Side-chain replacements in a nanobody against a DUF1353 domain-containing protein

The target is a DUF1353 domain-containing protein from Alphaproteobacteria: MERFPDELVLRKLNGSEWEVQARFRYWSARLLWWIEVPAGFTTDLASIPWFGRWYVSVDGDHTKAAVVHDYLYTRASAATFPSLTRREADRVFREALRLRGVGPIKTWIMYAAVRIGGGRMYRDE

The starting nanobody, numbered sequentially rather than by an antibody scheme, is: QVQLQESGGGLVQAGGSLRLSCAASERISSDYLMGWFRQGPGKEREFAAAINWRVGATYYADSVKGRFTISRDNDKNTVYLQMNSLKPDDTAVYYCAAGRPSPSSDITSDIDYDYWGQGTQVTVSS

Structure prediction before any mutation:
């Protein structure tokens, strides 16, 4: 019963953006639903704070959680989650980090970072 | 044991609209997925739309996307299916269903829903 059943495959674009190459799914126990990040989704991995740059890889403990979180912040995800609040999206991020084995202190710090820094960007795209 | 009762079916002309309701006999736990299925004449029952109770996440069959809207009312313990731009092909018995979602379940498969209503007939005339 895998909650991250897909490999995350990212291609670096020009500039600071990455593109998801194949459908990438996460089962959220908080939402009781699959979050499906489509192929072609682009992100600058804004959910990874600057101190997390050393973990930017396809299988970094937090990278999968960050891609899911970046997707939930977009208007495209509202087709599936029309009433999802920023607070719930951030809690899904925390859930996913813990599932990936990110320690409780790091999880807390990353969660706090998105709570503080994410408000203006939520569902702007 | 959850009991489901559909209502709102009837006869409508093509291009028209109809709103189906599905009332649950008990308070719906936040763990439930609620769905609408339909079975047209001589066809197998097929998925139309689903909504989870937890956060209102929705999913639609391609054949109804953009025309049908599923919604919920927590206070009334009721799920709605708003059907717009109806076509004769939408003629079917519409069933409300409930189940508990898991990573291994398929929200479009009727075998993953445990509780079913009796169905309500929708007929779209040309």
């Amino acid at each position: 019963m895998e909650r991250f059943p897909d490999e995350l495959v990212l291609r670096k674009l020009n500039g600071s953006e990455w593109e998801v190459q194949a459908r990438f799914r996460y089962w959220s126990a908080r939402l009781l639903w699959w979050i499906e990040v489509p192929a072609g989704f682009t992100t600058d991995l804004a959910s990874i704070p600057w101190f997390g740059r050393w973990y930017v890889s396809v299988d970094g403990d937090h990278t999968k959680a960050a891609v899911v979180h970046d997707y939930l912040y977009t208007r495209a995800s509202a087709a599936t989650f029309p009433s999802l609040t920023r607070r719930e999206a951030d809690r899904v991020f925390r859930e996913a980090l813990r599932l990936r084995g990110v320690g409780p202190i790091k999880t807390w710090i990353m969660y706090a970072a998105v709570r503080i820094g994410g408000g203006r960007m939520y569902r702007d795209e | 044991q959850v009991q489901l009762q559909e209502s709102g079916g009837g006869l409508v002309q093509a291009g028209g609209s109809l709103r189906l309701s599905c009332a649950a006999s008990e308070r719906i736990s936040s763990d439930y997925l609620m769905g609408w299925f339909r079975q047209g004449p001589g066809k197998e029952r097929e998925f139309a739309a689903a909504i989870n109770w937890r956060v209102g996440a929705t999913y639609y069959a391609d054949s109804v996307k953009g025309r049908f809207t599923i919604s919920r009312d927590n206070d009334k313990n009721t799920v709605y299916l708003q059907m717009n731009s109806l076509k004769p092909d939408d003629t079917a018995v519409y069933y409300c269903a409930a189940g508990r979602p898991s990573p291994s379940s398929d929200i479009t498969s009727d075998i993953d829903y445990d509780y079913w209503g009796q169905g309500t007939q929708v007929t779209v005339s040309s």

Every structure and outcome here is a computed prediction, and none comes from an experiment.

What outcome would you predict for complex formation on changing the binder's Leu33 to Pro, Val55 to Ile and Pro103 to Leu? It is predicted to be strongly disfavoured. The original residues touch the target at Trp33, at Leu31, and at Met1, Trp27 and Trp34, respectively. The variant cannot be placed reliably, and no single replacement can be blamed. The starting design remains the parent sequence, the best so far, on which each trial builds.

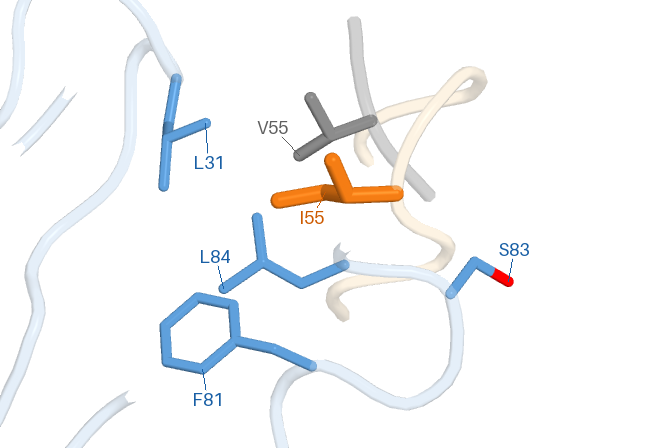
Binder Val55 to Ile, with the old side chain gray, the new one orange, and target Leu31, Phe81, Ser83 and Leu84 blue. Here and below, any dashes link polar atoms that lie close in one sampled model; some don't hold up in repeat predictions, and the text doesn't count them.

What does changing Asp31 to Asn, Arg54 to Tyr and Val55 to Ser do to binding? It greatly weakens predicted binding. In the parent sequence, Arg54 hydrogen bonds to the backbone of target Arg30 and joins binder Val55 against target Leu31. Disturbing this part of CDR2 may be the cause, though the variant yields no dependable complex to inspect.

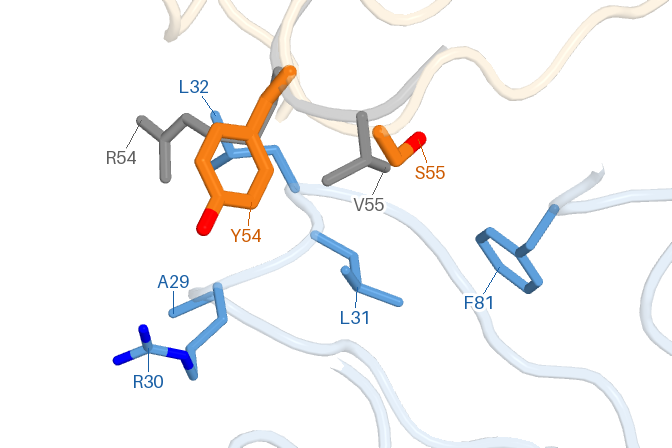
Arg54 to Tyr and Val55 to Ser, near target Arg30, Leu31 and Leu32.

Does changing the binder's Gly99 to Tyr and Asp106 to Leu cost us anything? Yes, predicted binding falls, and both are set aside. Neither CDR3 position makes lasting contact with the target before or after, so the contacts leave the loss unexplained.

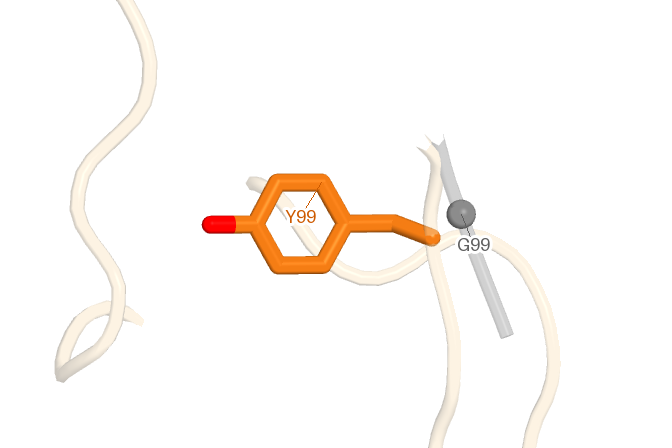
Gly99 to Tyr, with no target residue close enough to draw.

Would the binder bind better or worse after Asp106 to Leu alone? Neither, binding is expected to be similar. Like the aspartate, the leucine finds no stable partner, although binder Thr58 loses a hydrogen bond to target Ala79. The previous loss therefore seems to involve Tyr99. The parent sequence stands.

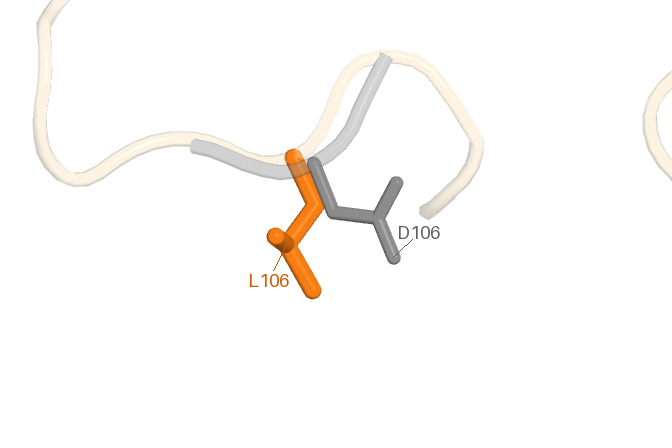
Asp106 to Leu, with no target residue in drawing range.

How do you expect complex formation to respond to changing Tyr59 to Leu and Pro103 to Met? It is predicted to be strongly favoured, and both replacements enter the parent sequence. In CDR3, Met103 keeps proline's contacts with target Met1, Trp27 and Trp34, reaches target Glu2 and Arg3, and hydrogen bonds through its backbone to Trp34. Binder position 59 only grazes target Trp33 either way, while binder Asn52 loses its bond to target Leu32. A long, flexible side chain spanning the tryptophans and the target's N-terminus is the likelier source of the gain, but this trial does not separate the two replacements.

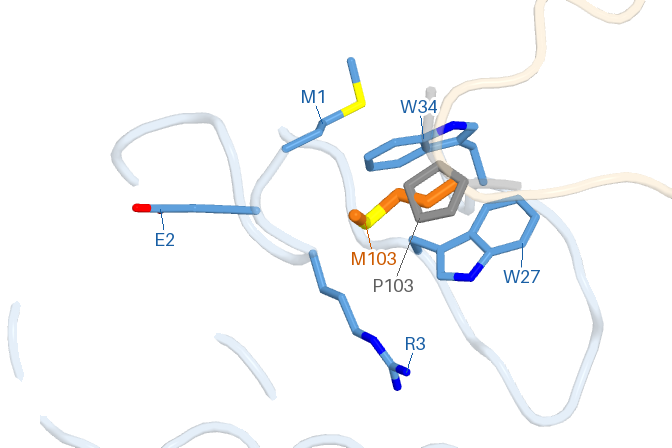
Pro103 to Met, among target Met1, Glu2, Arg3, Trp27 and Trp34.

What does Asp106 to Leu do in this new parent sequence? Nothing notable; predicted binding holds steady, and it is not kept. The leucine still does not settle on the target, and binder Asp31 loses contact with target Leu32.

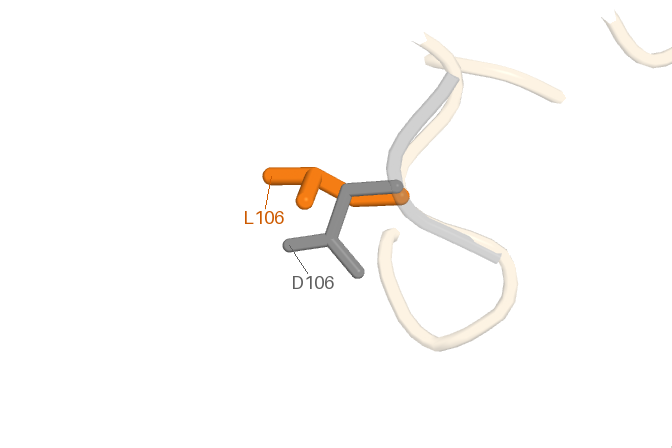
Asp106 to Leu, with no target residue near enough to show.

Is there a cost to changing Met103 to Ser, Thr108 to Asp and Asp112 to Ala? Yes, a large predicted loss. The short serine retains target Trp27 and Trp34 but gives up Met1, Glu2, Arg3 and the hydrogen bond to Trp34. Binder Thr58 also loses its bonds to target Ala79 and Thr80. Shorter reach probably contributes, though binder positions 108 and 112 could act indirectly from outside the interface.

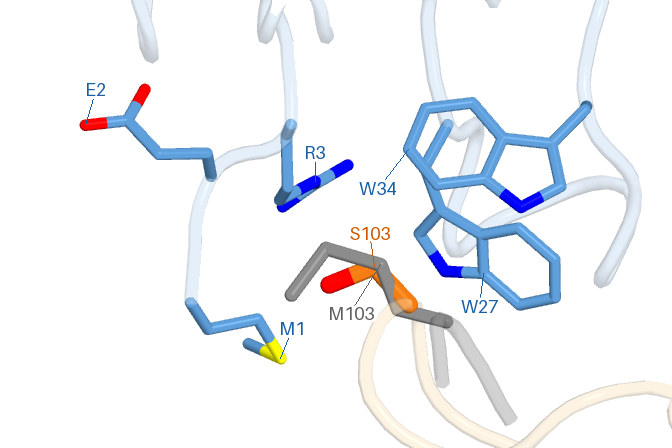
Met103 to Ser, beside target Met1, Glu2, Arg3, Trp27 and Trp34.

Would binding be better or worse after Val55 to Trp? Far worse, by prediction. The binder's valine rests against target Leu31, and with tryptophan no trustworthy arrangement of the complex emerges. Since this replacement comes alone, position 55 clearly matters, perhaps because the site cannot accommodate a large indole ring.

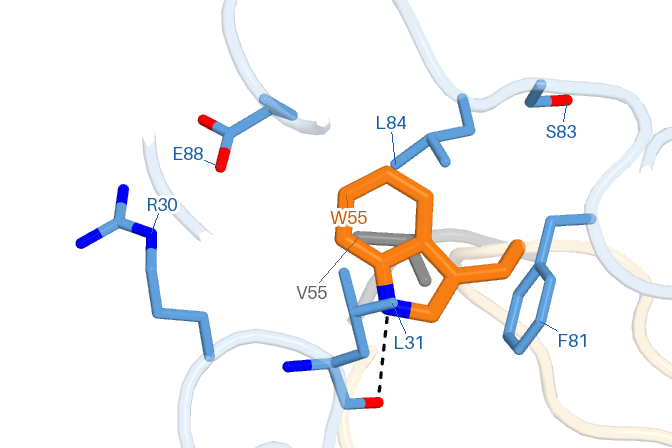
Val55 to Trp, near target Arg30, Leu31, Phe81 and Glu88.

What would you predict for complex formation after the binder's Leu33 to Ala replacement? It is predicted to be favoured, and Ala33 joins the parent sequence. This CDR1 position still touches target Trp33, and binder Pro101 now meets that ring too. The smaller side chain may let the loops fit around the tryptophan more comfortably. The gain comes even though binder Met103 loses its hydrogen bond to target Trp34.

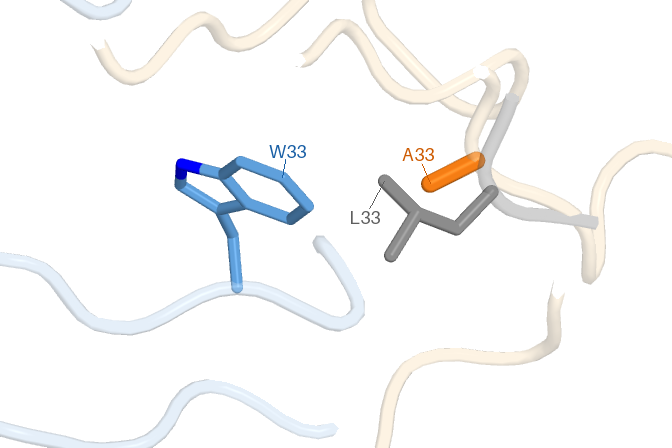
Binder Leu33 to Ala, beside target Trp33.

What happens to binding on changing Ala50 to Ile, Thr58 to Phe and Ile107 to Trp? It is predicted to weaken. Ile50 and Trp107 both lie against target Trp33, but binder Ala33 no longer does. Phe58 touches target Ala79 and Pro82 and keeps the backbone pairing with Thr80, yet lacks the hydroxyl with which threonine bonds to the Ala79 and Thr80 backbones. A backbone bond to target Trp33 also disappears. The added nonpolar contact apparently does not repay these losses.

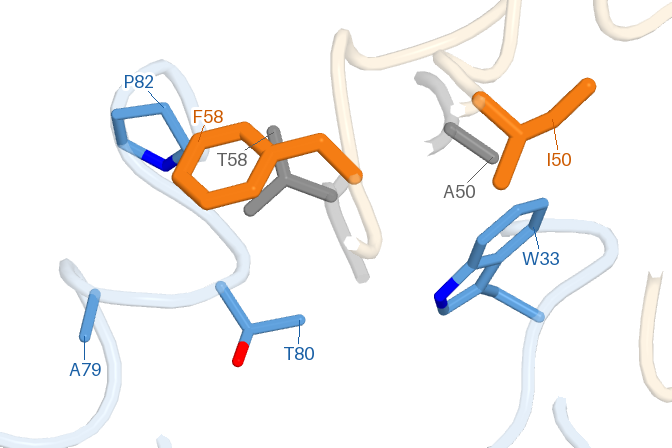
Thr58 to Phe and Ala50 to Ile, with target Trp33, Ala79, Thr80 and Pro82.

Do we give up anything by changing Arg54 to Leu, Val55 to His and Ala57 to Pro? Yes, predicted binding drops sharply. His55 takes over the hydrogen bond to target Arg30 and touches target Leu31 and Glu88, while Pro57 keeps alanine's partners, target Trp33 and Phe81. Leu54, however, holds none of arginine's contacts. Losing that long side chain across target Leu31 and Leu32 may matter, as may proline's constraint on the loop.

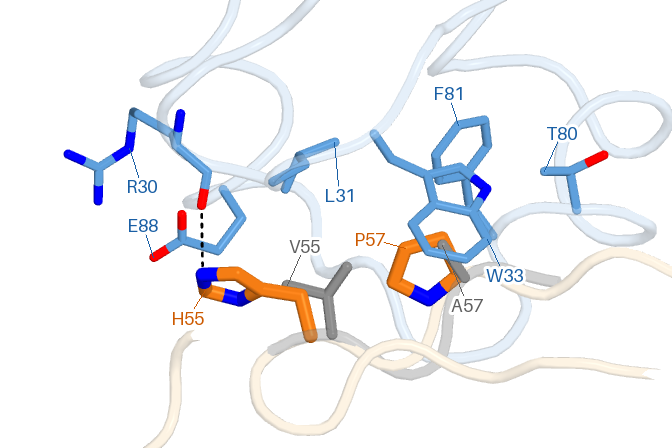
Ala57 to Pro and Val55 to His, with target Arg30, Leu31, Trp33, Phe81 and Glu88.

Would the binder fare better or worse on changing Thr58 to Tyr, Pro101 to Met and Met103 to Phe? Much worse, as modelled. Tyr58 bonds to target Ala79 but loses the side-chain bond to Thr80 and the backbone bond to Trp33. Met101 leaves target Trp33, and Phe103 gives up target Arg3 and Trp34. With several patches eroded together, the blame cannot be divided.

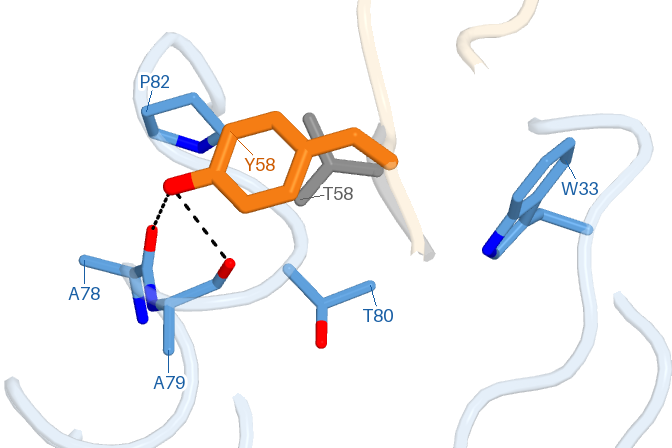
Thr58 to Tyr, beside target Trp33, Ala79, Thr80 and Pro82.

How should complex formation respond to changing Asn52 to Asp, Leu59 to Ala and Ser102 to Tyr? It is predicted to be strongly disfavoured, with no reliable placement of the binder. Binder Asn52 touches target Trp33 and hydrogen bonds to the backbone of target Leu31, whereas the other two only brush the target. Aspartate adds charge and lacks the amide's hydrogen bond donor, which is a plausible but unproven cause.

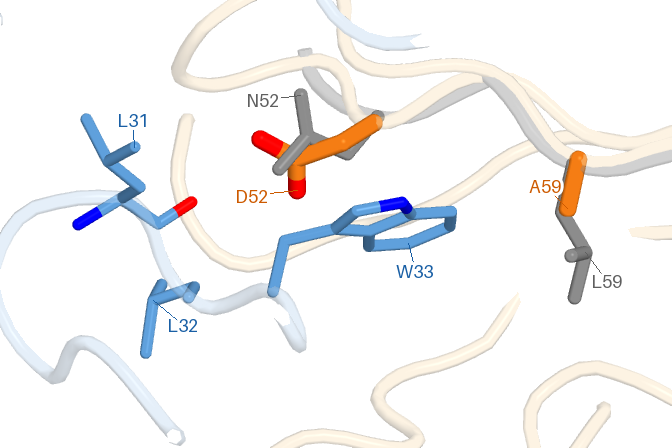
Asn52 to Asp and Leu59 to Ala, laid onto the earlier design's pose beside target Leu31, Leu32 and Trp33.

What does Asp106 to Leu do now that the binder carries Ala33? Predicted binding stays about level, so the parent sequence is unchanged. Neither side chain engages the target consistently.

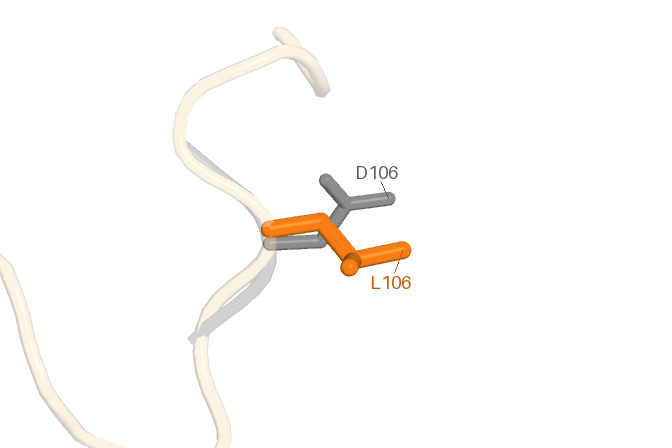
Asp106 to Leu, with no target residue close enough to appear.

Does Ser109 to Leu cost any binding? No cost is predicted, nor any gain, and serine stays. This CDR3 position has no regular target partner in either form, so the added hydrophobic surface presumably goes unused.

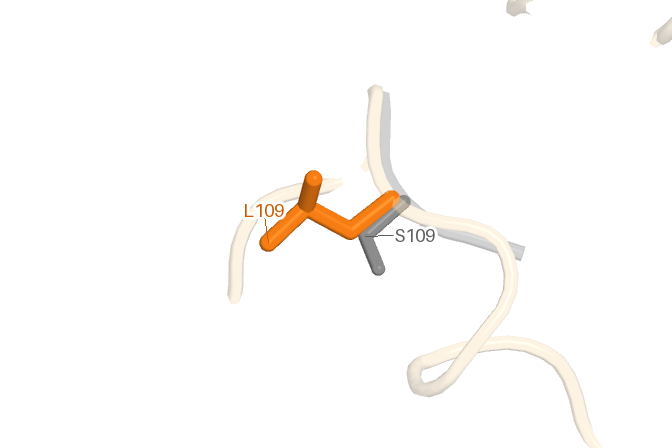
Ser109 to Leu, with no target residue within drawing distance.

Is binding better or worse on changing Ala50 to Met and Thr58 to Tyr? It is expected to be far worse. Met50 only skims target Trp33, and binder Ala33 loses that contact. Tyr58 again forfeits the side-chain bond to target Thr80 and the backbone bond to target Trp33. Every variant with an aromatic residue here has fared poorly, suggesting that threonine fits best, though none changes this position alone.

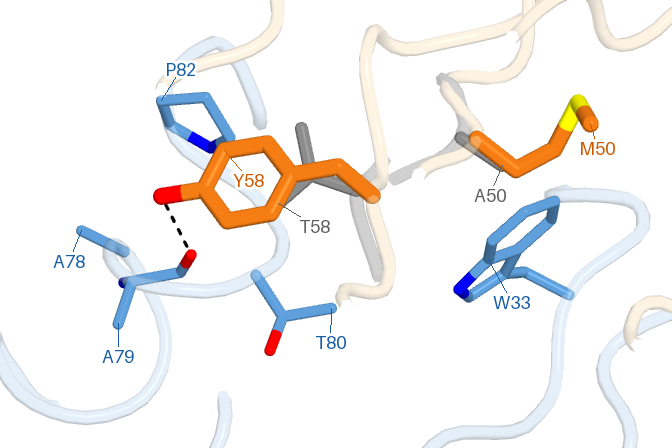
Thr58 to Tyr and Ala50 to Met, with target Trp33, Ala79, Thr80 and Pro82.

What do you predict for complex formation on changing Gly99 to Tyr, Asp106 to Leu and Tyr113 to Asp? It is predicted to be favoured, and all three are carried forward. Leu106 now nestles against target Trp27, Trp33 and Trp34, an aromatic surface suited to a nonpolar side chain. Binder Met103 regains its bond to target Trp34 and binder Thr58 meets target Pro82, while binder Ala33 and Ile107 leave target Trp33. Tyr99 and Asp113 make no lasting target contact, so they may help by reshaping CDR3. Tyr99 with Leu106 is unfavourable in the starting design, so the difference could lie in Asp113, the intervening replacements, or both.

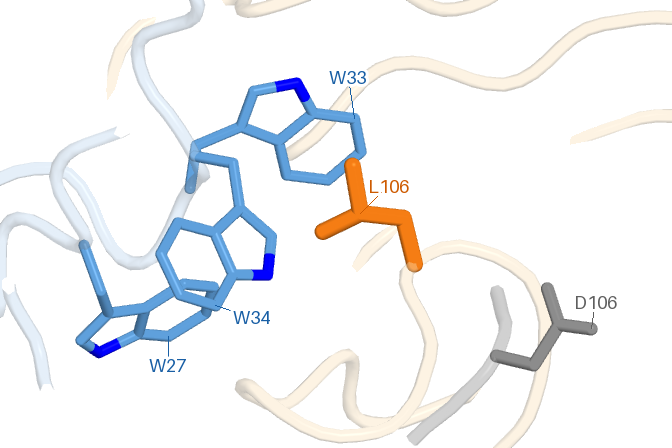
Asp106 to Leu, with the old binder laid onto the new pose, beside target Trp27, Trp33 and Trp34.

What does Met103 to Ser do on its own? It weakens predicted binding, so methionine stays. Serine keeps target Met1, Trp27 and Trp34, including the backbone hydrogen bond, but loses target Glu2 and Arg3. This isolates the methionine side chain and suggests that its value lies in reaching along the target's N-terminus.

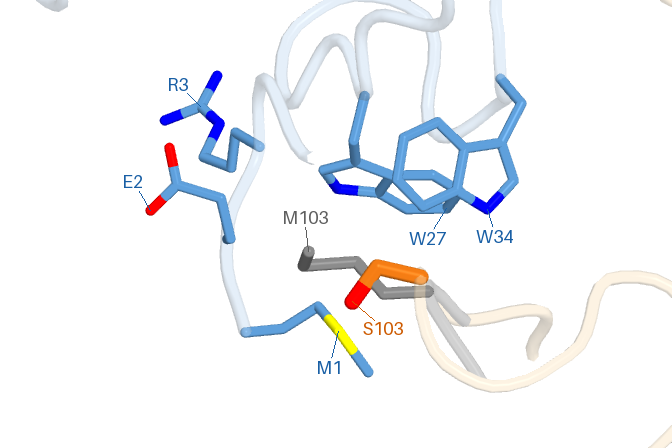
Met103 to Ser, with target Met1, Glu2, Arg3, Trp27 and Trp34.

The best design overall, predicted to bind far better than the start, carries Ala33, Leu59, Tyr99, Met103, Leu106 and Asp113: QVQLQESGGGLVQAGGSLRLSCAASERISSDYAMGWFRQGPGKEREFAAAINWRVGATLYADSVKGRFTISRDNDKNTVYLQMNSLKPDDTAVYYCAAYRPSMSSLITSDIDDDYWGQGTQVTVSS

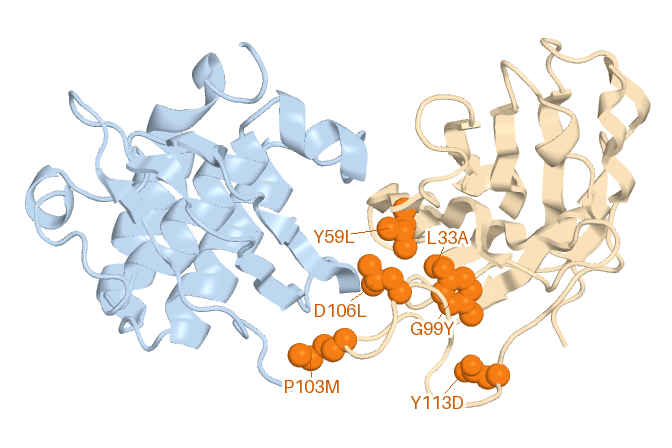
The whole final complex, with the target pale blue, the binder pale orange, and side chains that differ from the start as orange spheres.

The predictions favour a binder that covers the target's Trp27, Trp33 and Trp34 with nonpolar CDR3 side chains: proline at 101, a long, flexible methionine at 103 that also reaches the target's N-terminus, and leucine at 106 when the surrounding sequence brings it into contact. At binder position 33, they prefer small alanine to leucine.

In CDR2, they favour keeping Asn52, Arg54 and Thr58, whose polar side chains bond to the target's backbone at Leu31, at Arg30, and at Ala79 and Thr80, respectively. Compact Val55 and Ala57 supply nonpolar contact with target Leu31, Trp33 and Phe81. The predictions argue most directly against tryptophan at binder position 55 and serine at 103 and, from combined replacements only, against aromatic residues at 58, bulk at 50, and giving up Asn52 or Arg54.